Designing a minibinder against Sm D3

The target is small nuclear ribonucleoprotein Sm D3 from Peronosporaceae, and the binder is an 88-residue miniprotein.

Target sequence: MAVTGKRGVGIPTILLHDGEGTIVSIEMKTGETYRGLLDETEDNMNCVMKDAVRTDINGNTSQVEQVYLRGSQILFIVFPDIYPLQPNVTIHISLG

Starting design: EEEKIYEAIIKEDVDENGIYYYLLELKSKGIRVLVLQEDEDDETDLDEILRRVIRRLRELGIKFEEYELEYLDDEGEIKVIFKEVKNQ

The two are predicted to dock like this:
């Protein structure tokens, strides 16, 4: 409902902006991942993450205080990246 | 009680800025996965993308053994059914 209905604003951009201030996980096309605070976002899907943990394709991790990610290099984003210590919760079946 | 099913709908679309994407929602978990692509022809490996997404979901604590794809004739919508087996 609130994610659509405006011209010039697509679903990817809406989701990215809605994720500001949350912990997200972003996987790059190169296979590396960043998990941290989504601090700033742009309409072309570029974004800035803060206090992120970078994991390379070999599994090595490093702390990154701030990183600018280009949208063209992003493969996918998980919103929000809530570590759910929560057990397996009810799964929504959204089909009719 | 031995198997739980997670379902998500994947819809391919393109926005006004030319961003091709798939959106996978696991609404009962409050998780959305936004997959970005450069253009329609670059997504020839949907299985590869799903495998990478699935691996990441497992790292987030969402457990399942396998998934199935059910093609919905709704303009390219695909249902992904994640199956979890508890007694093994």

All structures and outcomes here are computed, not measured. In the starting design, the binder's fourth strand runs alongside a target strand, with Arg32, Leu34 and Leu36 making backbone hydrogen bonds to the target's Phe79, Ile77 and Leu75. On one side, binder Asp15, Ile19, Tyr21 and Leu23 gather around the target's short helix spanning Ile11 to Leu15. On the other, the binder's helix covers target Leu75, Phe76 and Val78. Binder Glu38 and Arg52 form salt bridges with target Lys29 and Glu27, respectively.

Each candidate is built on, and compared with, the best design so far, called the reference. Edits always refer to binder positions.

1. Is Y6L/V33I/R52N/K79M predicted to be a gain-of-affinity change? No, predicted affinity falls sharply, and no reliable binding arrangement emerges. In the reference, binder Val33 rests against target Phe76 and Val78, while binder Arg52 pairs with target Glu27 and lies against Leu75. Short, neutral asparagine cannot supply that salt bridge, a plausible cause, though a bulkier residue at 33 could also contribute. Binder Tyr6 and Lys79 have no lasting contact with the target.

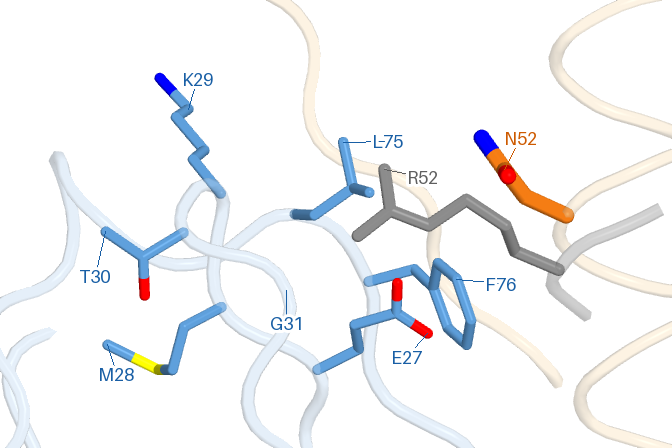
R52N near target Glu27, Leu75 and Phe76, with the old side chain gray, the new one orange and target residues blue. Dashes in these pictures mark polar contacts in a single prediction; the description keeps to bonds found in a majority of the models.

2. Is L34A expected to increase affinity for the target? No, a large decrease is expected, and the complex can no longer be modelled with confidence. Binder Leu34 sits in the pairing strand, its side chain against target Pro12 and Phe79. Alanine can still make backbone hydrogen bonds, so the likely loss is the nonpolar bulk that fills this space.

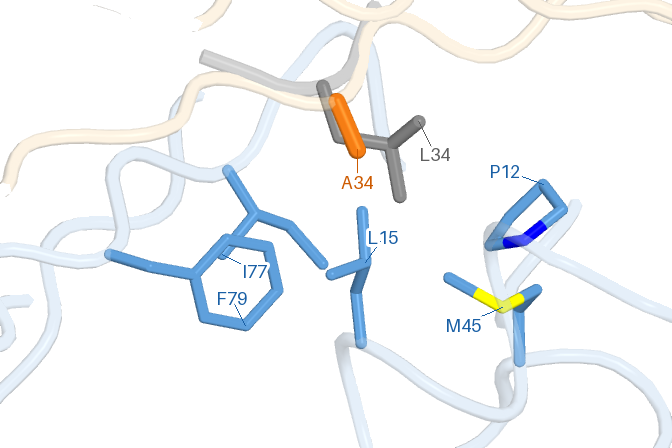
L34A among target Pro12, Leu15, Ile77 and Phe79.

3. Suppose you can only afford variants predicted to bind better: does E16Q/V35D/I49Y qualify? It doesn't; predicted binding drops steeply. In a binder loop, Gln16 just grazes target Val9, where glutamate lay against Gly8. Binder Asp35 keeps valine's contact with target Phe76, and Tyr49 meets that ring instead of Leu75. The binder moves, gaining a contact from Leu36 to target Pro12 but losing those from Ile19, Arg52 and Leu60 to target Pro12, Leu75 and Val78. A charge beside Phe76 and a bulky ring in the helix are both suspects.

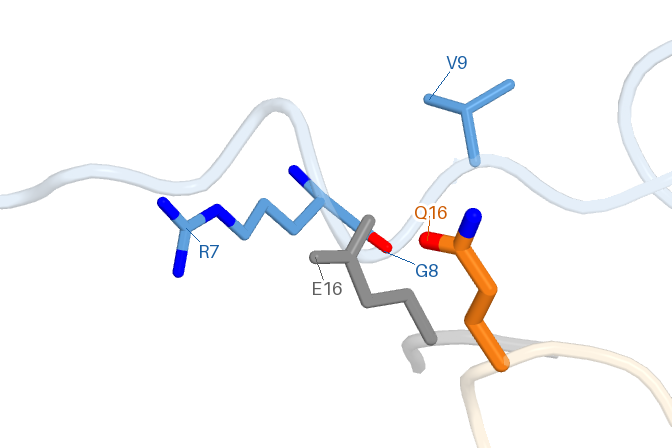
E16Q beside target Arg7, Gly8 and Val9.

4. Is E7L/E16I/K29Q/L60V likely to harm binding? Yes, it is predicted to be very harmful, and the binder finds no convincing placement. In the reference, binder Glu16 touches target Gly8 and binder Leu60 reaches target Val78, while the binder's Glu7 and Lys29 make no regular contact. Valine is shorter than leucine and less suited to a helix, which may matter, but the blame cannot be assigned to one edit.

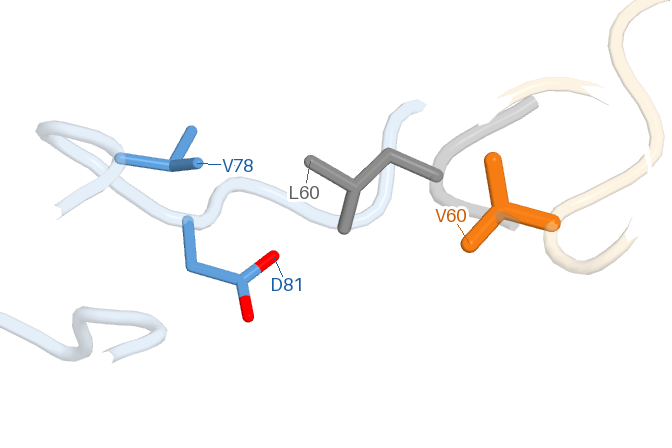
L60V, overlaid on the reference's pose, near target Val78 and Asp81.

5. Does R32K give a predicted gain of affinity? No, predicted affinity is essentially unchanged. Binder Lys32 keeps the backbone hydrogen bond to target Phe79 and adds a contact with target Leu15. That bond does not involve the side chain, which probably explains why one long, positive residue can replace another. The edit is not kept.

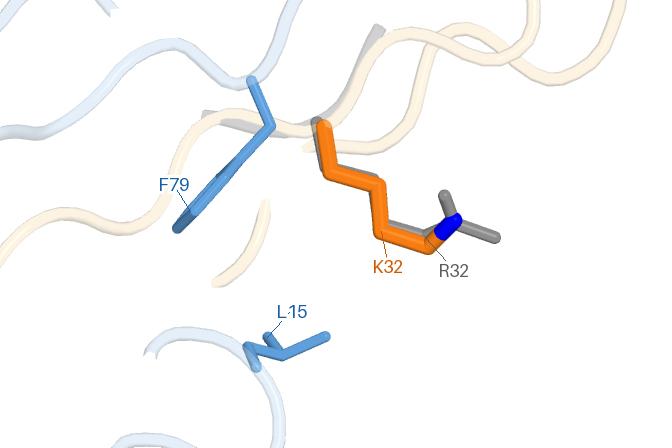
R32K next to target Leu15 and Phe79.

6. Should we expect K4I/R56V/I62E/K86V to increase affinity? Yes, an increase is expected, and this candidate becomes the reference. Only position 56, in the binder's helix, touches the target: arginine lay against target Thr33 and Phe76, and valine keeps just Phe76. Binder Leu60 also switches from target Val78 to Arg35. A compact nonpolar residue may suit the aromatic ring better, but the other edits could help through the binder's own fold, so the credit stays shared.

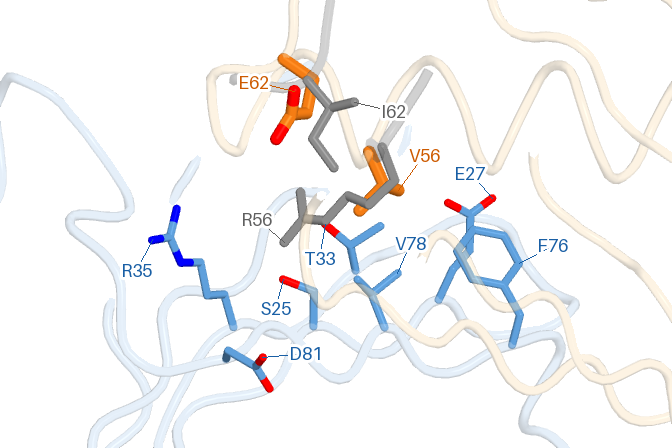
R56V and I62E with target Thr33, Arg35, Phe76 and Val78.

7. If the budget covers only predicted improvements, does K27P make the cut? It does; predicted binding goes up, and the edit is carried forward. Lys27, in a binder loop, has no stable contact with the target, and proline only brushes target Gln86. The binder settles differently, with Ile19 against target Met45 and Ile49 against target Leu75, as in the starting design. Proline may help by stiffening the loop that leads toward the pairing strand.

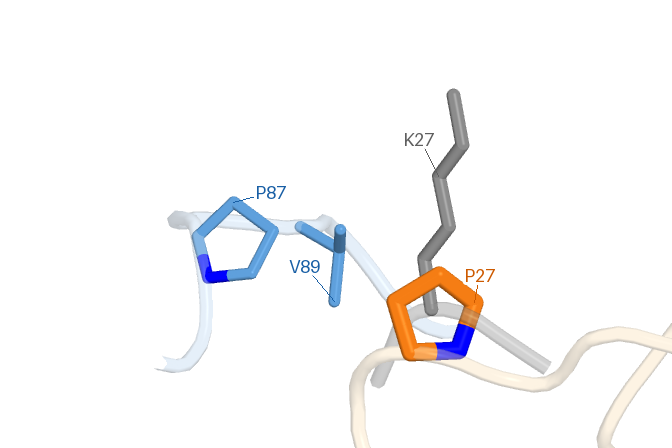
K27P near target Pro87 and Val89.

8. Is D15F/L34Q/E38P/R52Y likely to be harmful to binding? Yes, a severe loss is predicted, with no trustworthy model of the complex. In the reference, binder Asp15 touches target Gly10 and Pro12, and binder Leu34 lies against target Pro12 and Phe79, a greasy site ill suited to glutamine. Proline and tyrosine also remove the charges that pair binder Glu38 with target Lys29 and binder Arg52 with target Glu27, whose neighbors Leu75 and Phe76 the arginine also touches. Any of these changes could contribute.

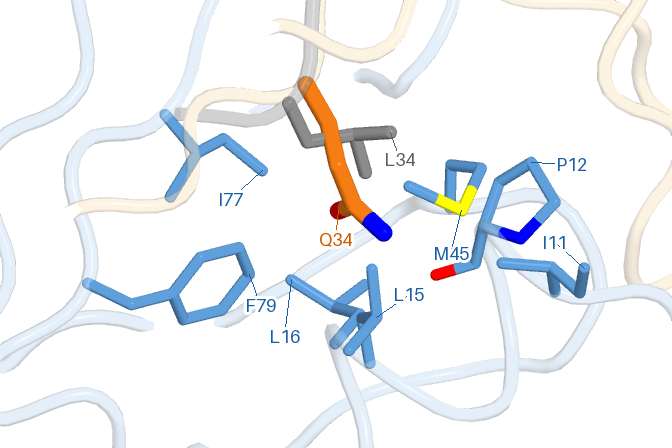
L34Q, overlaid on the reference's pose, among target Pro12, Leu15, Ile77 and Phe79.

9. Is E3R/E38D/L57A a gain-of-affinity change in the model? No, it greatly reduces predicted affinity. Binder Asp38 keeps the negative charge but hardly reaches target Lys29, and the salt bridge disappears. In the binder's helix, Ala57 loses leucine's contact with target Val78, while binder Arg3 gives up a faint touch on target Ile93. The two shortened side chains are the likelier causes, suggesting that reach matters as well as chemical type.

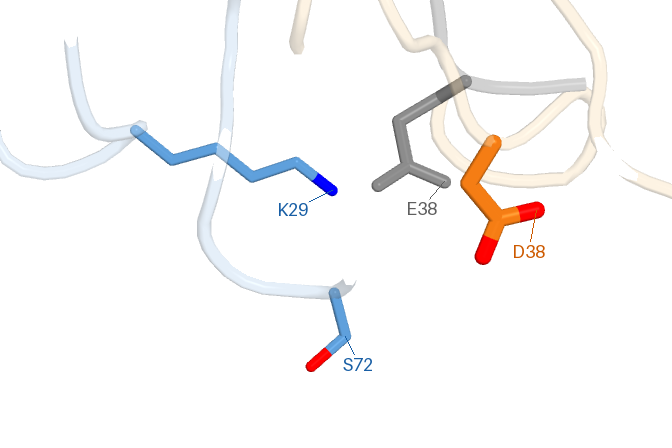
E38D near target Lys29 and Ser72.

10. Is E48D expected to raise the binder's affinity? No, a decrease is expected. Neither residue engages the target from this spot in the binder's helix, yet the binder shifts, with Ile19 leaving target Met45 and Ile49 leaving target Leu75. Aspartate favors helices less than glutamate does, so the effect may be indirect.

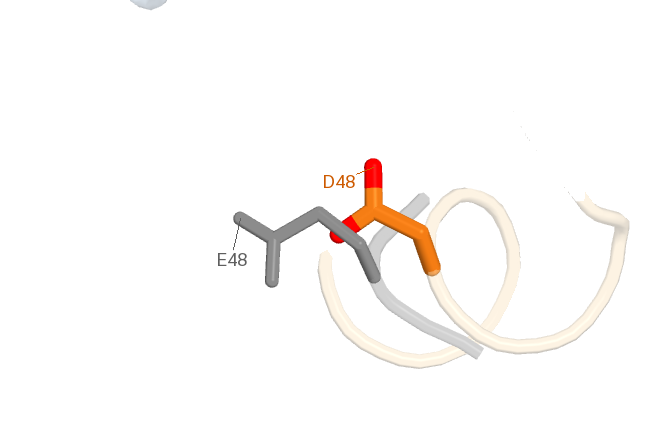
E48D, with no target residue close enough to be drawn.

11. Would E3Y/T44V/V53I earn a place in a budget reserved for better predicted binders? It wouldn't; predicted binding is about flat. Binder Ile53 meets target Phe76 as valine did, so there seems to be room for an extra carbon. Binder Tyr3 loses the slight touch on target Ile93, and loop position 44 stays out of contact. Binder Ile19 lets go of target Pro12 and Met45 without an evident net cost.

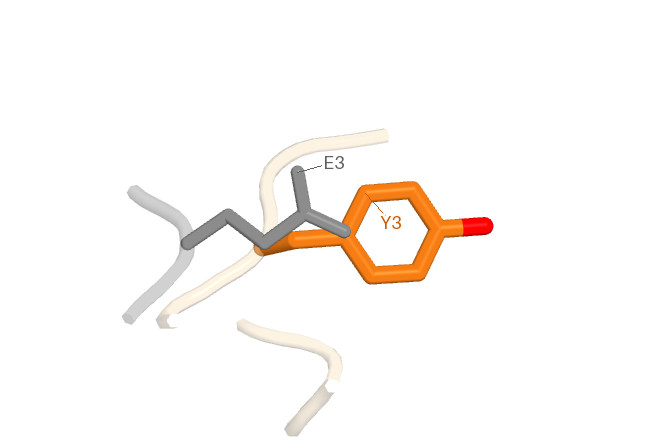
E3Y, with the old binder overlaid on the new pose and no target residue near enough to show.

12. Is R52I likely to hurt binding? Yes, it is predicted to hurt badly. Binder Arg52 lies along target Leu75 and Phe76 and ends in a salt bridge to Glu27, whereas isoleucine keeps only Phe76. The binder also moves, separating its Ile49, Val53 and Leu60 from target Leu75, Phe76 and Arg35. This lone edit suggests that arginine's length and charge help seat the whole helix.

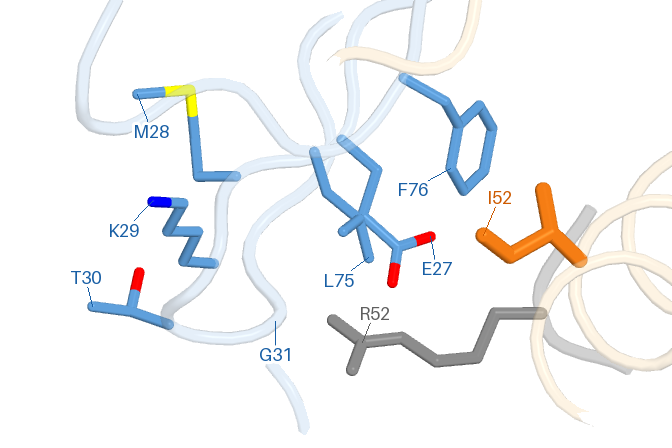
R52I facing target Glu27, Leu75 and Phe76.

13. Does E7Y/Y21K/L60M bring a computed gain of affinity? No, computed affinity is far lower. Binder Tyr21, on the third strand, covers target Ile11 and Pro12, and lysine holds neither. As the binder shifts, its Asp15 and Leu23 also come away from target Gly10, Pro12 and Leu15. Binder Met60 keeps target Arg35 and adds Val78, and position 7 remains out of contact. Replacing a ring with a charge at a nonpolar patch is therefore the leading explanation.

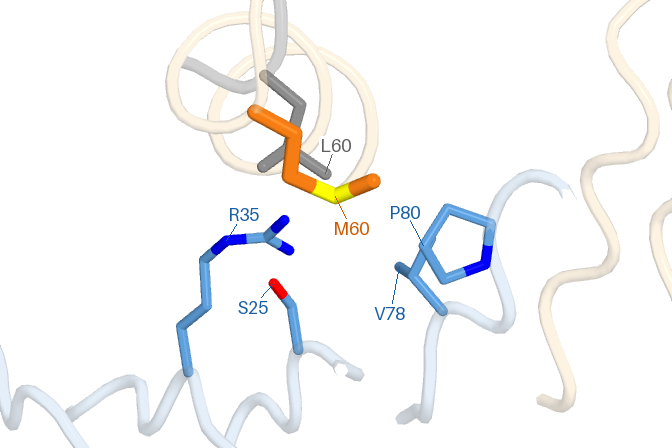
L60M near target Ser25, Arg35, Val78 and Pro80.

14. Is an increase in affinity expected from I49L/V53I/I54L? No, little or no change is expected, so the reference stays. In the binder's helix, Leu49 still meets target Leu75, Ile53 still meets target Phe76, and position 54 makes no contact. The binder adjusts, with Leu34 gaining target Leu15 and Ile19 losing target Pro12 and Met45. This surface appears to accept swaps among similar nonpolar residues.

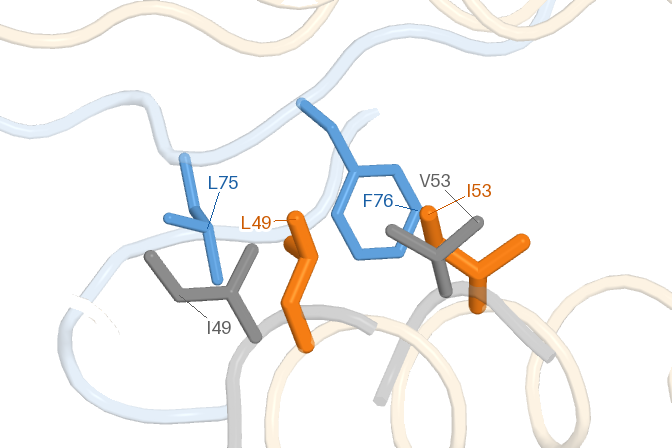
I49L and V53I against target Leu75 and Phe76.

15. With funds only for predicted gains, does E1N/L36E/R52I qualify? It doesn't; predicted binding falls heavily, and the model cannot place the binder reliably. Binder Leu36 normally tucks against target Met45 and Ile74, where a charge should be unwelcome, and binder Glu1 makes no contact. However, R52I, which removes the bridge to target Glu27, is already very costly alone, so the effect of L36E cannot be separated out.

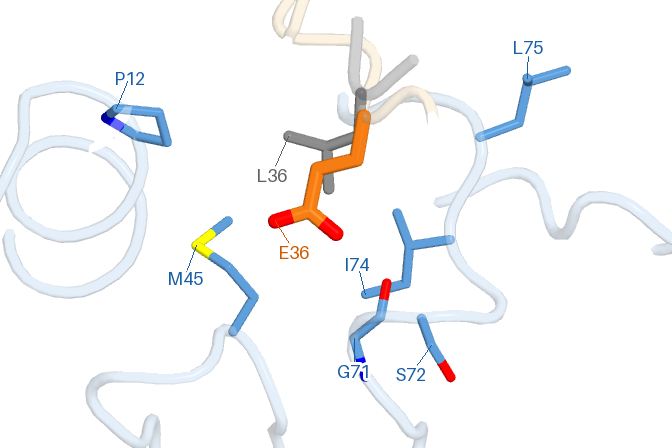
L36E, overlaid on the reference's pose, near target Pro12, Met45, Ile74 and Leu75.

16. Is L57M likely to be harmful to binding? Yes, predicted binding weakens. Binder Leu57 rests on target Val78, while methionine leaves it and only skims target Tyr83. The binder repositions, so that its Ile31 touches Tyr83 and its Glu62 hydrogen-bonds to it, while its Ile19 loses target Met45. The new contacts evidently do not compensate, and branched leucine probably fits Val78 better than flexible methionine.

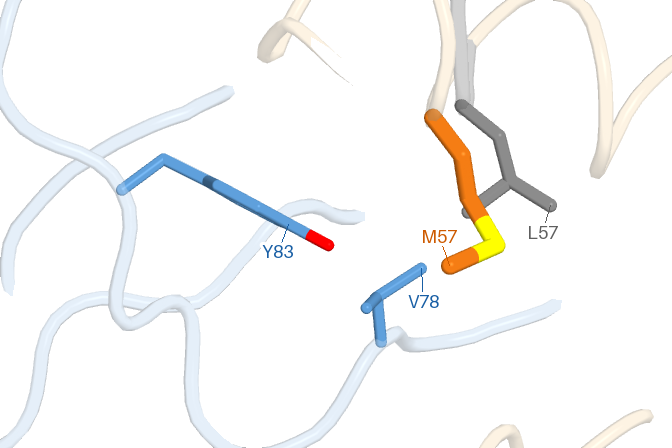
L57M with target Val78 and Tyr83.

17. Is E12R/Q37L/L69W predicted to be a gain-of-affinity change? Yes, predicted affinity improves, and the edits are kept. None of these binder positions, in a loop and the fourth and fifth strands, holds a contact with the target before or after. Elsewhere, binder Arg32 gains target Ile82 and Tyr83, binder Leu60 regains target Val78, and binder Ile49 loses target Leu75. The edits may adjust the binder's own structure, but the contacts do not reveal which one helps.

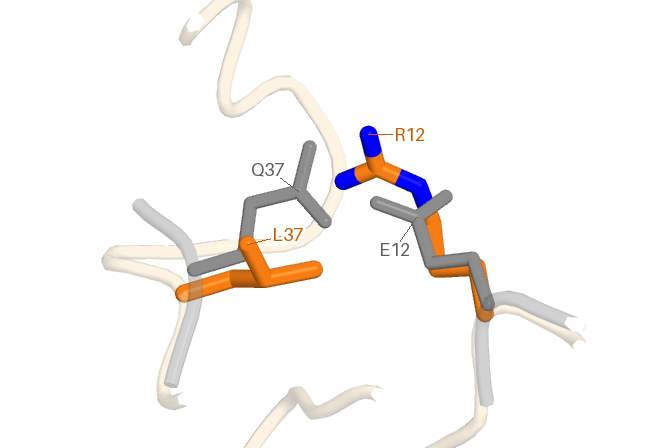
Q37L and E12R, with no target residue close enough to be drawn.

The best design overall is candidate 17, which carries K4I/E12R/K27P/Q37L/R56V/I62E/L69W/K86V and is predicted to bind far better than the starting design.

Final design: EEEIIYEAIIKRDVDENGIYYYLLELPSKGIRVLVLLEDEDDETDLDEILRRVIRVLRELGEKFEEYEWEYLDDEGEIKVIFKEVVNQ

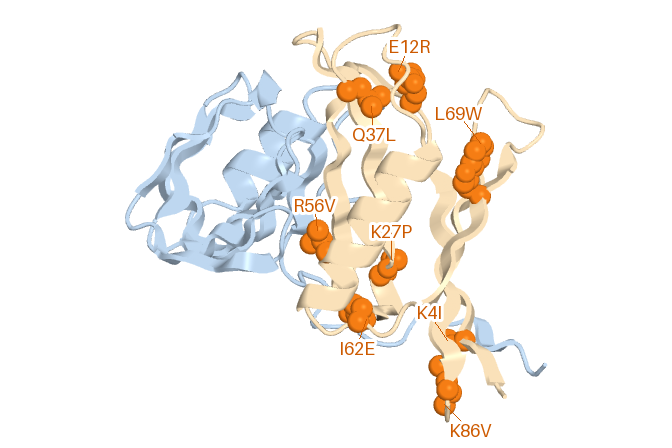
The final complex, with the target pale blue, the binder pale orange and side chains that differ from the start shown as orange spheres.

Its interface is modelled with confidence and retains the original strand pairing. Binder Glu2, Ile4 and Ile5 now also meet Leu95, Ile91 and His92 in the target's tail, and binder Arg55 joins Arg52 in pairing with target Glu27.

For this target, the predictions favor a binder strand that hydrogen-bonds to the backbone of target Leu75, Ile77 and Phe79, with nonpolar side chains on both faces. The clearest needs, each shown by a single edit, are binder Leu34 against target Pro12 and Phe79, binder Arg52 reaching target Glu27, and binder Leu57 on target Val78. Evidence from combined edits also supports keeping binder Tyr21 over target Ile11 and Pro12, Leu36 beside target Met45 and Ile74, and Glu38 within reach of target Lys29. Modest aliphatic residues suit binder positions 49, 53 and 56, near target Leu75 and Phe76, and position 32 accepts lysine as well as arginine.

The predictions argue against shrinking the nonpolar anchors, placing charges on the greasy patches, and shortening or neutralizing the salt-bridge partners. They also favor attention to positions with little or no target contact, since proline at binder position 27 helps and aspartate at 48 hurts.